The target was the antitoxin SocA-like Panacea domain-containing protein from a candidate division Zixibacteria bacterium.

Target sequence: MKLLGKKFLLILLFSPEEGEETNISIAGRTRLMKMGFLFDKEVKSIFNRDKTFEEIELPEYFAWHYGPFSVDLLKDLEFLINQGFINVEISGNLPLAAEVAEYEYWIEDMGEFETREYDEEIFELTDEKGINKAKEIWAVLSENQKKLLIDFKRVLNNTRLDRILEYVYRKYSKDGYIDKSIIRERYLY

Starting binder sequence: LEEILKLLEELADASWKKVRKLVKEFEKTGDDEVAKEIVKQFLKYRKYTSRYSSLGGVIDIDLD

Predicted structure:
Amino acid sequence: MKLLGKKFLLILLFSPEEGEETNISIAGRTRLMKMGFLFDKEVKSIFNRDKTFEEIELPEYFAWHYGPFSVDLLKDLEFLINQGFINVEISGNLPLAAEVAEYEYWIEDMGEFETREYDEEIFELTDEKGINKAKEIWAVLSENQKKLLIDFKRVLNNTRLDRILEYVYRKYSKDGYIDKSIIRERYLY
Amino acid sequence: LEEILKLLEELADASWKKVRKLVKEFEKTGDDEVAKEIVKQFLKYRKYTSRYSSLGGVIDIDLD
Repeated sequence: MKLLGKKFLLILLFSPEEGEETNISIAGRTRLMKMGFLFDKEVKSIFNRDKTFEEIELPEYFAWHYGPFSVDLLKDLEFLINQGFINVEISGNLPLAAEVAEYEYWIEDMGEFETREYDEEIFELTDEKGINKAKEIWAVLSENQKKLLIDFKRVLNNTRLDRILEYVYRKYSKDGYIDKSIIRERYLY
Repeated sequence: LEEILKLLEELADASWKKVRKLVKEFEKTGDDEVAKEIVKQFLKYRKYTSRYSSLGGVIDIDLD
């Protein structure tokens, strides 16, 4: 079994944060993107020390106007939604182009992002199809891999998005991932 | 129905190939017009795959 973008998204959503409760939702495409980026850069090499999967590889990231971004990971998310593995709760009247809307408004309302959560997409696994598939993949993880993913999700899913962005911008600015950002002045001094 | 599903799959694939090509161009140029075209082509891809699924199209359940 390979752990690529689709299976990564399933176990990320399935992962508990503390106790035994699974399927803890994640709010926002931007949060998912940065969590995928940070997993790839900081966690994957440790996670891959246990040879439970044939291959562990996240989709490639590139320098976008809002920092590191992966069109392939977004495609994987769209596939999982369309095929009934991931449920999306939308607060307010988000357009079909939610990522585009976030792109156009990001600069003007960054400081008020928390108040605009009601217009964000909230992702969780579907009751049977999503959860059952995620359980199959989760069972392949070693205890060390589970612990690592649980800790990773707990920290990043409970950290304000602006703090995650600040961390990414400060740590990865020299790696080229911030070079195209139109919001870098908010996070780089 | 099968012909419609095949057409949607071909349109989605064509839009996706454009997205990947445009991403490479954007990495080189940083051109805002290229960025806008990436978004446009991804939205086409989303439209075609959403329609494909609503008509009962199934892509690989192995998720690889």

All structures and outcomes here were computed by a predictive model, and none was confirmed by experiment.

## Variant 1: Ala35

With histidine in place of Ala35 in the binder's second helix, binding was predicted to be far poorer. Alanine had rested against the target's Trp64, and histidine touched both Trp64 and neighboring His65. The added contact brought no benefit, suggesting that this spot suits a small side chain.

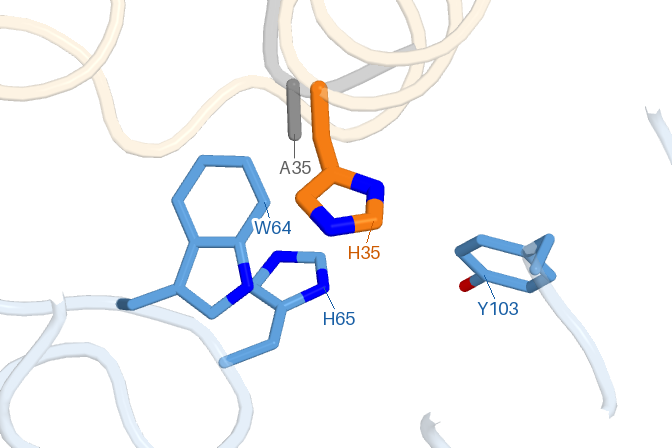
Histidine (orange) in place of Ala35 (gray), with the target's Trp64, His65 and Tyr103 in blue. Only one of the repeated predictions is pictured each time, with dashes for its possible hydrogen bonds; the discussion ignores those that don't recur across predictions.

## Variant 2: Val19 and Phe42

With glutamine in place of Val19 in the first helix and leucine in place of Phe42 in the second, the binder was expected to bind far more loosely. Val19 had met the target's Val71, and Phe42 its Leu74, Lys75 and Glu78. The variant could not be placed reliably. Poorer hydrophobic packing is a plausible cause, but neither change was isolated.

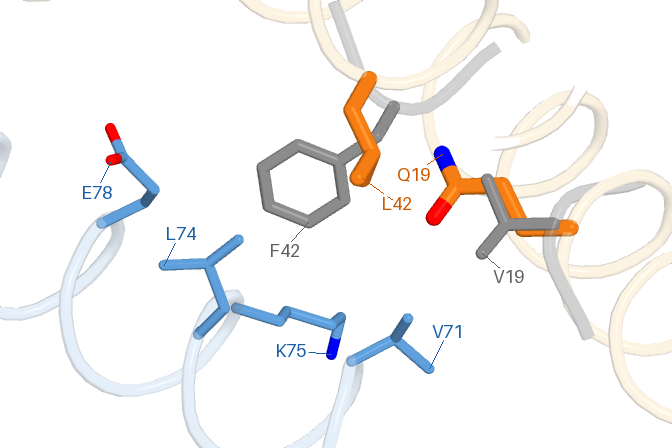
Glutamine in place of Val19 and leucine in place of Phe42, overlaid on the earlier pose beside the target's Val71, Leu74, Lys75 and Glu78.

## Variant 3: Ser53

After asparagine was put in place of Ser53 in the second helix, predicted affinity was about the same. Asparagine preserved the hydrogen bond to the target's Gln83 but gave up the packing against its Asn82. The starting sequence remained the working design.

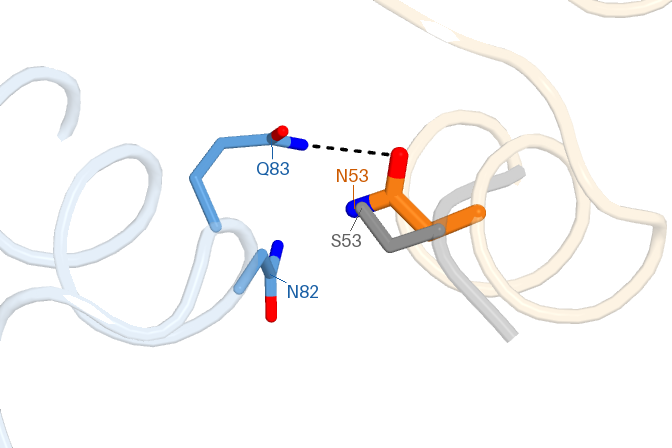
Asparagine in place of Ser53, with the target's Asn82 and Gln83.

## Variant 4: Leu43

With asparagine in place of Leu43 in the second helix, binding was predicted to be better. Leucine had no consistent partner, whereas asparagine formed a hydrogen bond to the backbone of the target's Trp106. The binder's Val39 also gained contact with the target's Tyr105 and Trp106, so the amide may have drawn this aromatic patch closer. This became the working design.

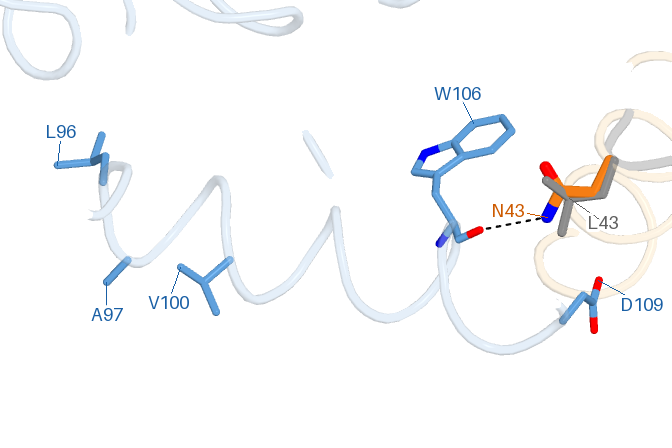
Asparagine in place of Leu43, with target residues including Val100, Trp106 and Asp109.

## Variant 5: Trp16 and Val39

With alanine in place of Trp16 and asparagine in place of Val39, the binder was expected to bind far more loosely. Trp16, in the first helix, had covered the target's Val71, Asp72 and Lys75, while Val39, in the second, sat among its Trp64, Tyr105 and Trp106. No dependable pose emerged. Losing the large ring, putting a polar group among aromatics, or both could be responsible.

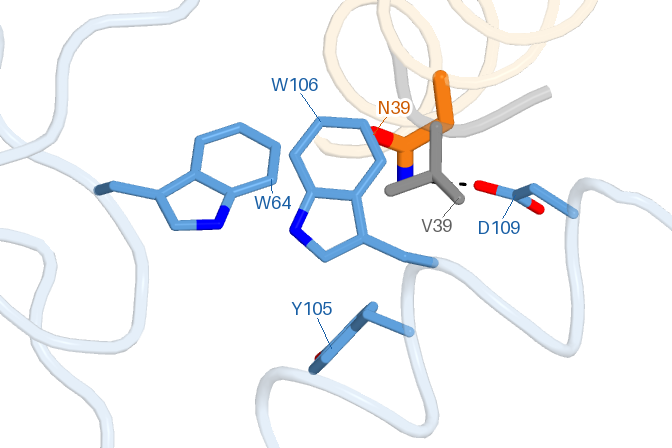
Asparagine in place of Val39, with the target's Trp64, Tyr105, Trp106 and Asp109.

## Variant 6: Gly30 and Phe42

After asparagine was put in place of Gly30, in the loop between the helices, and leucine in place of Phe42, computed affinity was lower. Asn30 made fuller contact with the target's Lys180. Leu42, however, kept only the target's Leu74, losing its Lys75, Glu78 and Trp106, and the hydrogen bond from the binder's Asn43 disappeared. These losses cast suspicion on leucine, though it was not tested alone.

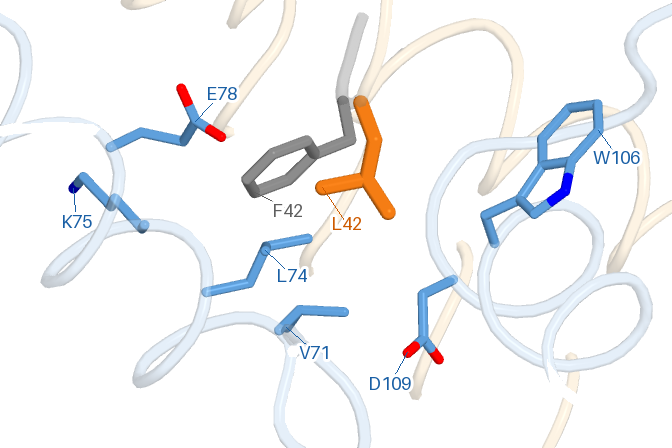
Leucine in place of Phe42, with target residues including Leu74, Lys75, Glu78 and Trp106.

## Variant 7: Phe42 and Ser53

With isoleucine in place of Phe42 and alanine in place of Ser53, binding was predicted to be comparable. Ile42 reached the target's Val71, Leu74 and Trp106, more than its isomer leucine had, which suggests that shape mattered alongside hydrophobicity. Ala53 traded the hydrogen bond to the target's Gln83 for contact with its Asn82. The working design was unchanged.

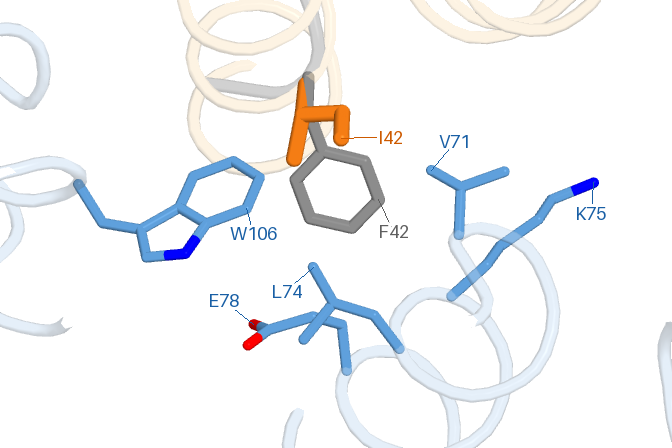
Isoleucine in place of Phe42, with target residues including Val71, Leu74 and Trp106.

## Variant 8: Arg20, Ser50 and Asp64

With lysine in place of Arg20, arginine in place of Ser50 and asparagine in place of Asp64, the binder was expected to bind more tightly. In the first helix, Lys20 preserved a salt bridge to the target's Asp72. In the second, Ser50 had only grazed the target's Asn82, whereas the longer Arg50 formed a salt bridge with its Glu78, despite approaching its positively charged Arg29.

At the binder's end, Asn64 exchanged a salt bridge with the target's Lys7 for a backbone hydrogen bond to its Lys6. The new charge pair may explain the gain, but no change was isolated. All three entered the working design.

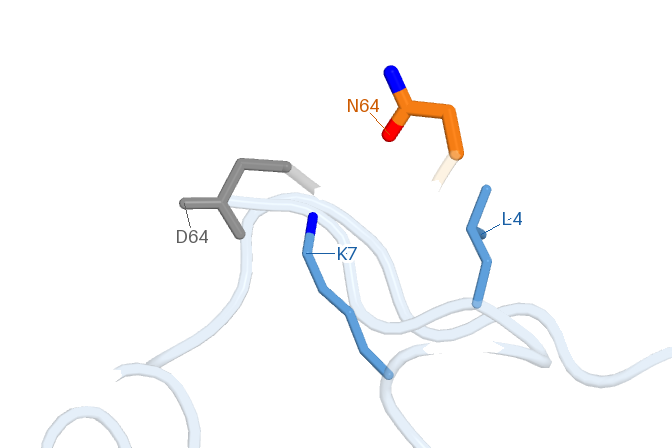
Asparagine in place of Asp64, with the old binder overlaid on the new pose beside the target's Leu4 and Lys7.

## Variant 9: Ile59

After leucine was put in place of Ile59 in the binder's tail, modelled affinity was about the same. Both side chains lay against the target's Phe79, which apparently accepted either shape. The change was not kept.

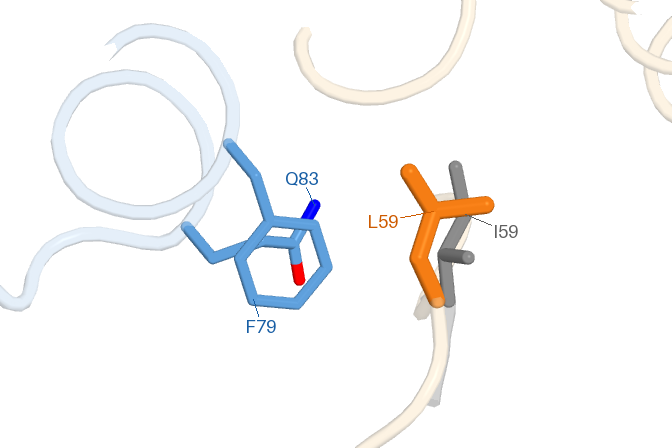
Leucine in place of Ile59, with the target's Phe79 and Gln83.

## Variant 10: Phe26 and Ser53

With valine in place of Phe26 and aspartate in place of Ser53, binding was predicted to be far poorer. From the first helix, Phe26 had spanned the target's Phe62, Trp64, His65 and Lys180, of which valine reached only Phe62. Asp53 formed hydrogen bonds to the target's Asn82 and Gln83. Lost aromatic packing seems the likelier cause, although the added charge may have contributed.

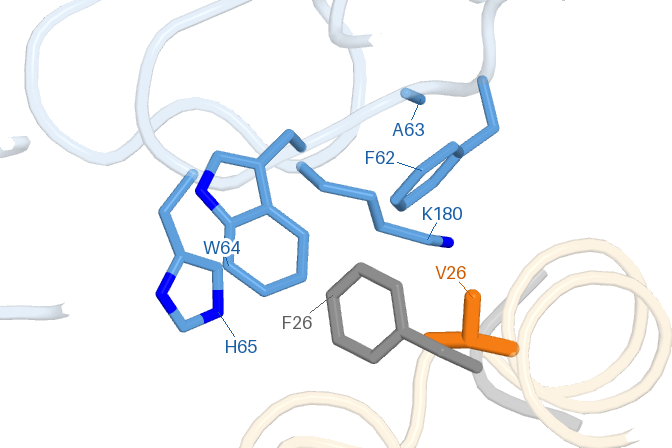
Valine in place of Phe26, with target residues including Phe62, Trp64, His65 and Lys180.

## Variant 11: Glu27, Asp32 and Leu63

With aspartate in place of Glu27, serine in place of Asp32 and proline in place of Leu63, the binder was expected to bind much as before. Asp27, in the first helix, kept a backbone hydrogen bond to the target's Lys180, while Ser32, in the second, lost the bond to its His65.

In the tail, proline gave up leucine's contacts with the target's Lys6, Lys7, Phe79, Phe85 and Lys133. New backbone hydrogen bonds from the binder's Gly57 and Ile59 to the target's Gln83 may have compensated. None of the changes was kept.

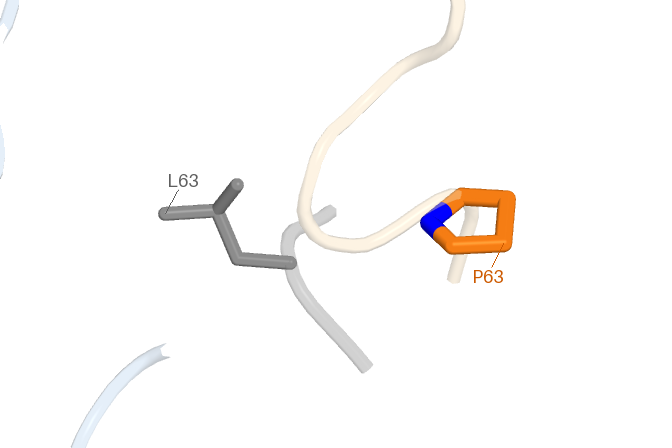
Proline in place of Leu63, with the old binder overlaid on the new pose and no target residue near enough to draw.

## Variant 12: Lys20

After glutamine was put in place of Lys20, predicted affinity was about the same. The salt bridge to the target's Asp72 vanished without replacement, implying that it had contributed little. The working design retained lysine.

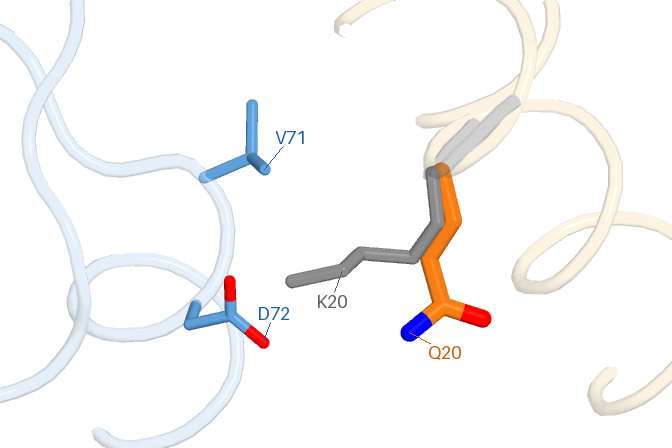
Glutamine in place of Lys20, with the target's Val71 and Asp72.

## Variant 13: Phe42, Arg50 and Leu63

With threonine in place of Phe42, proline in place of Arg50 and lysine in place of Leu63, binding was predicted to be far poorer. None of the new residues held a lasting contact, the binder shifted, and its Ser53 parted from the target's Asn82 and Gln83. Threonine offers little hydrophobic surface, and proline both removed a salt bridge and may have distorted the helix, but their effects could not be separated.

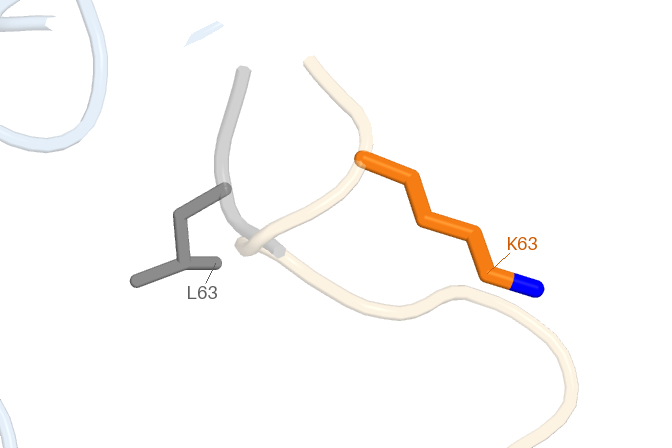
Lysine in place of Leu63, with the old binder overlaid on the new pose and no target residue within drawing range.

## Variant 14: Phe26

With histidine in place of Phe26, the binder was expected to bind more loosely. Histidine still met the target's Trp64 and Lys180 but lost its Phe62 and His65. Hydrogen bonds from the binder's Glu27 and Asp32 also disappeared. The smaller, more polar ring probably filled this aromatic site less well.

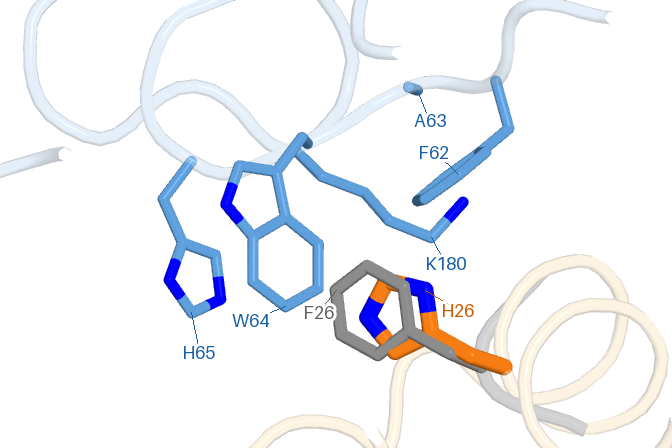
Histidine in place of Phe26, with target residues including Phe62, Trp64, His65 and Lys180.

## Variant 15: Ser53 and Leu63

After alanine was put in place of Ser53 and histidine in place of Leu63, computed affinity was higher. Ala53 stayed against the target's Asn82 but lost the hydrogen bond to its Gln83, and His63 had no consistent partner. Meanwhile, the backbone of the binder's Gly57 and Ile59 bonded to that same Gln83, and its Ile61 reached the target's Lys6.

The tail may have settled better, but similar backbone bonds brought no net gain in variant 11, so the contacts do not fully explain the result. Both changes were kept.

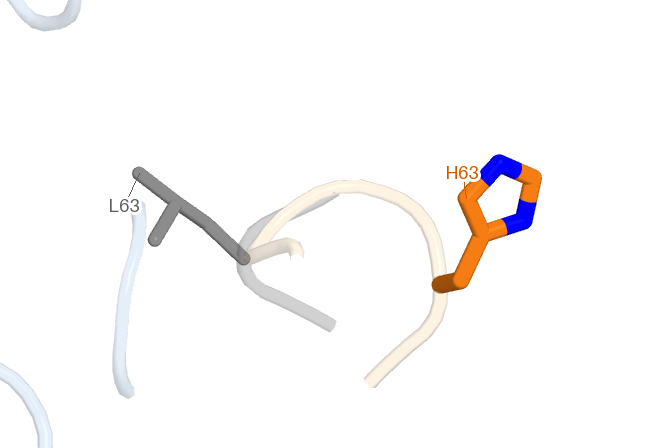
Histidine in place of Leu63, with the old binder overlaid on the new pose and no target residue close enough to show.

## The resulting design

Variant 15 was the best design overall, with a confidently modelled interface and far better predicted binding than the start. It carried Lys20, Asn43, Arg50, Ala53, His63 and Asn64.

Final sequence: LEEILKLLEELADASWKKVKKLVKEFEKTGDDEVAKEIVKQFNKYRKYTRRYASLGGVIDIDHN

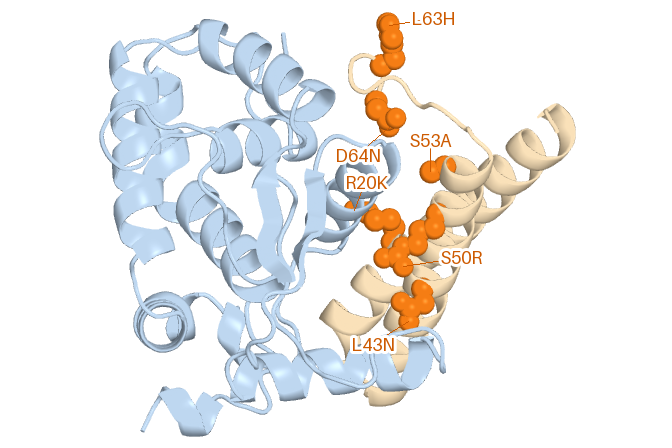
The final complex, with the target pale blue, the binder pale orange and side chains that differ from the start as orange spheres.

## What this target wants

The predictions favored a hydrophobic face across both helices. The clearest preferences were phenylalanine at binder position 26 and small alanine at 35, both against the target's loop around Trp64. Combined changes also supported keeping the binder's Trp16, Val19 and Val39, with phenylalanine or isoleucine at 42.

Around that face, the predictions favored asparagine at binder position 43, although its hydrogen bond was not among the final contacts. Less certainly, they favored arginine at 50 near the target's Glu78, and a tail whose backbone bonded to the target's Gln83. Binder positions 20, 53, 59 and 63 tolerated some variety.

The predictions argued against bulk at position 35, smaller or more polar residues at 26, and combinations that thinned the hydrophobic face or put proline within the second helix.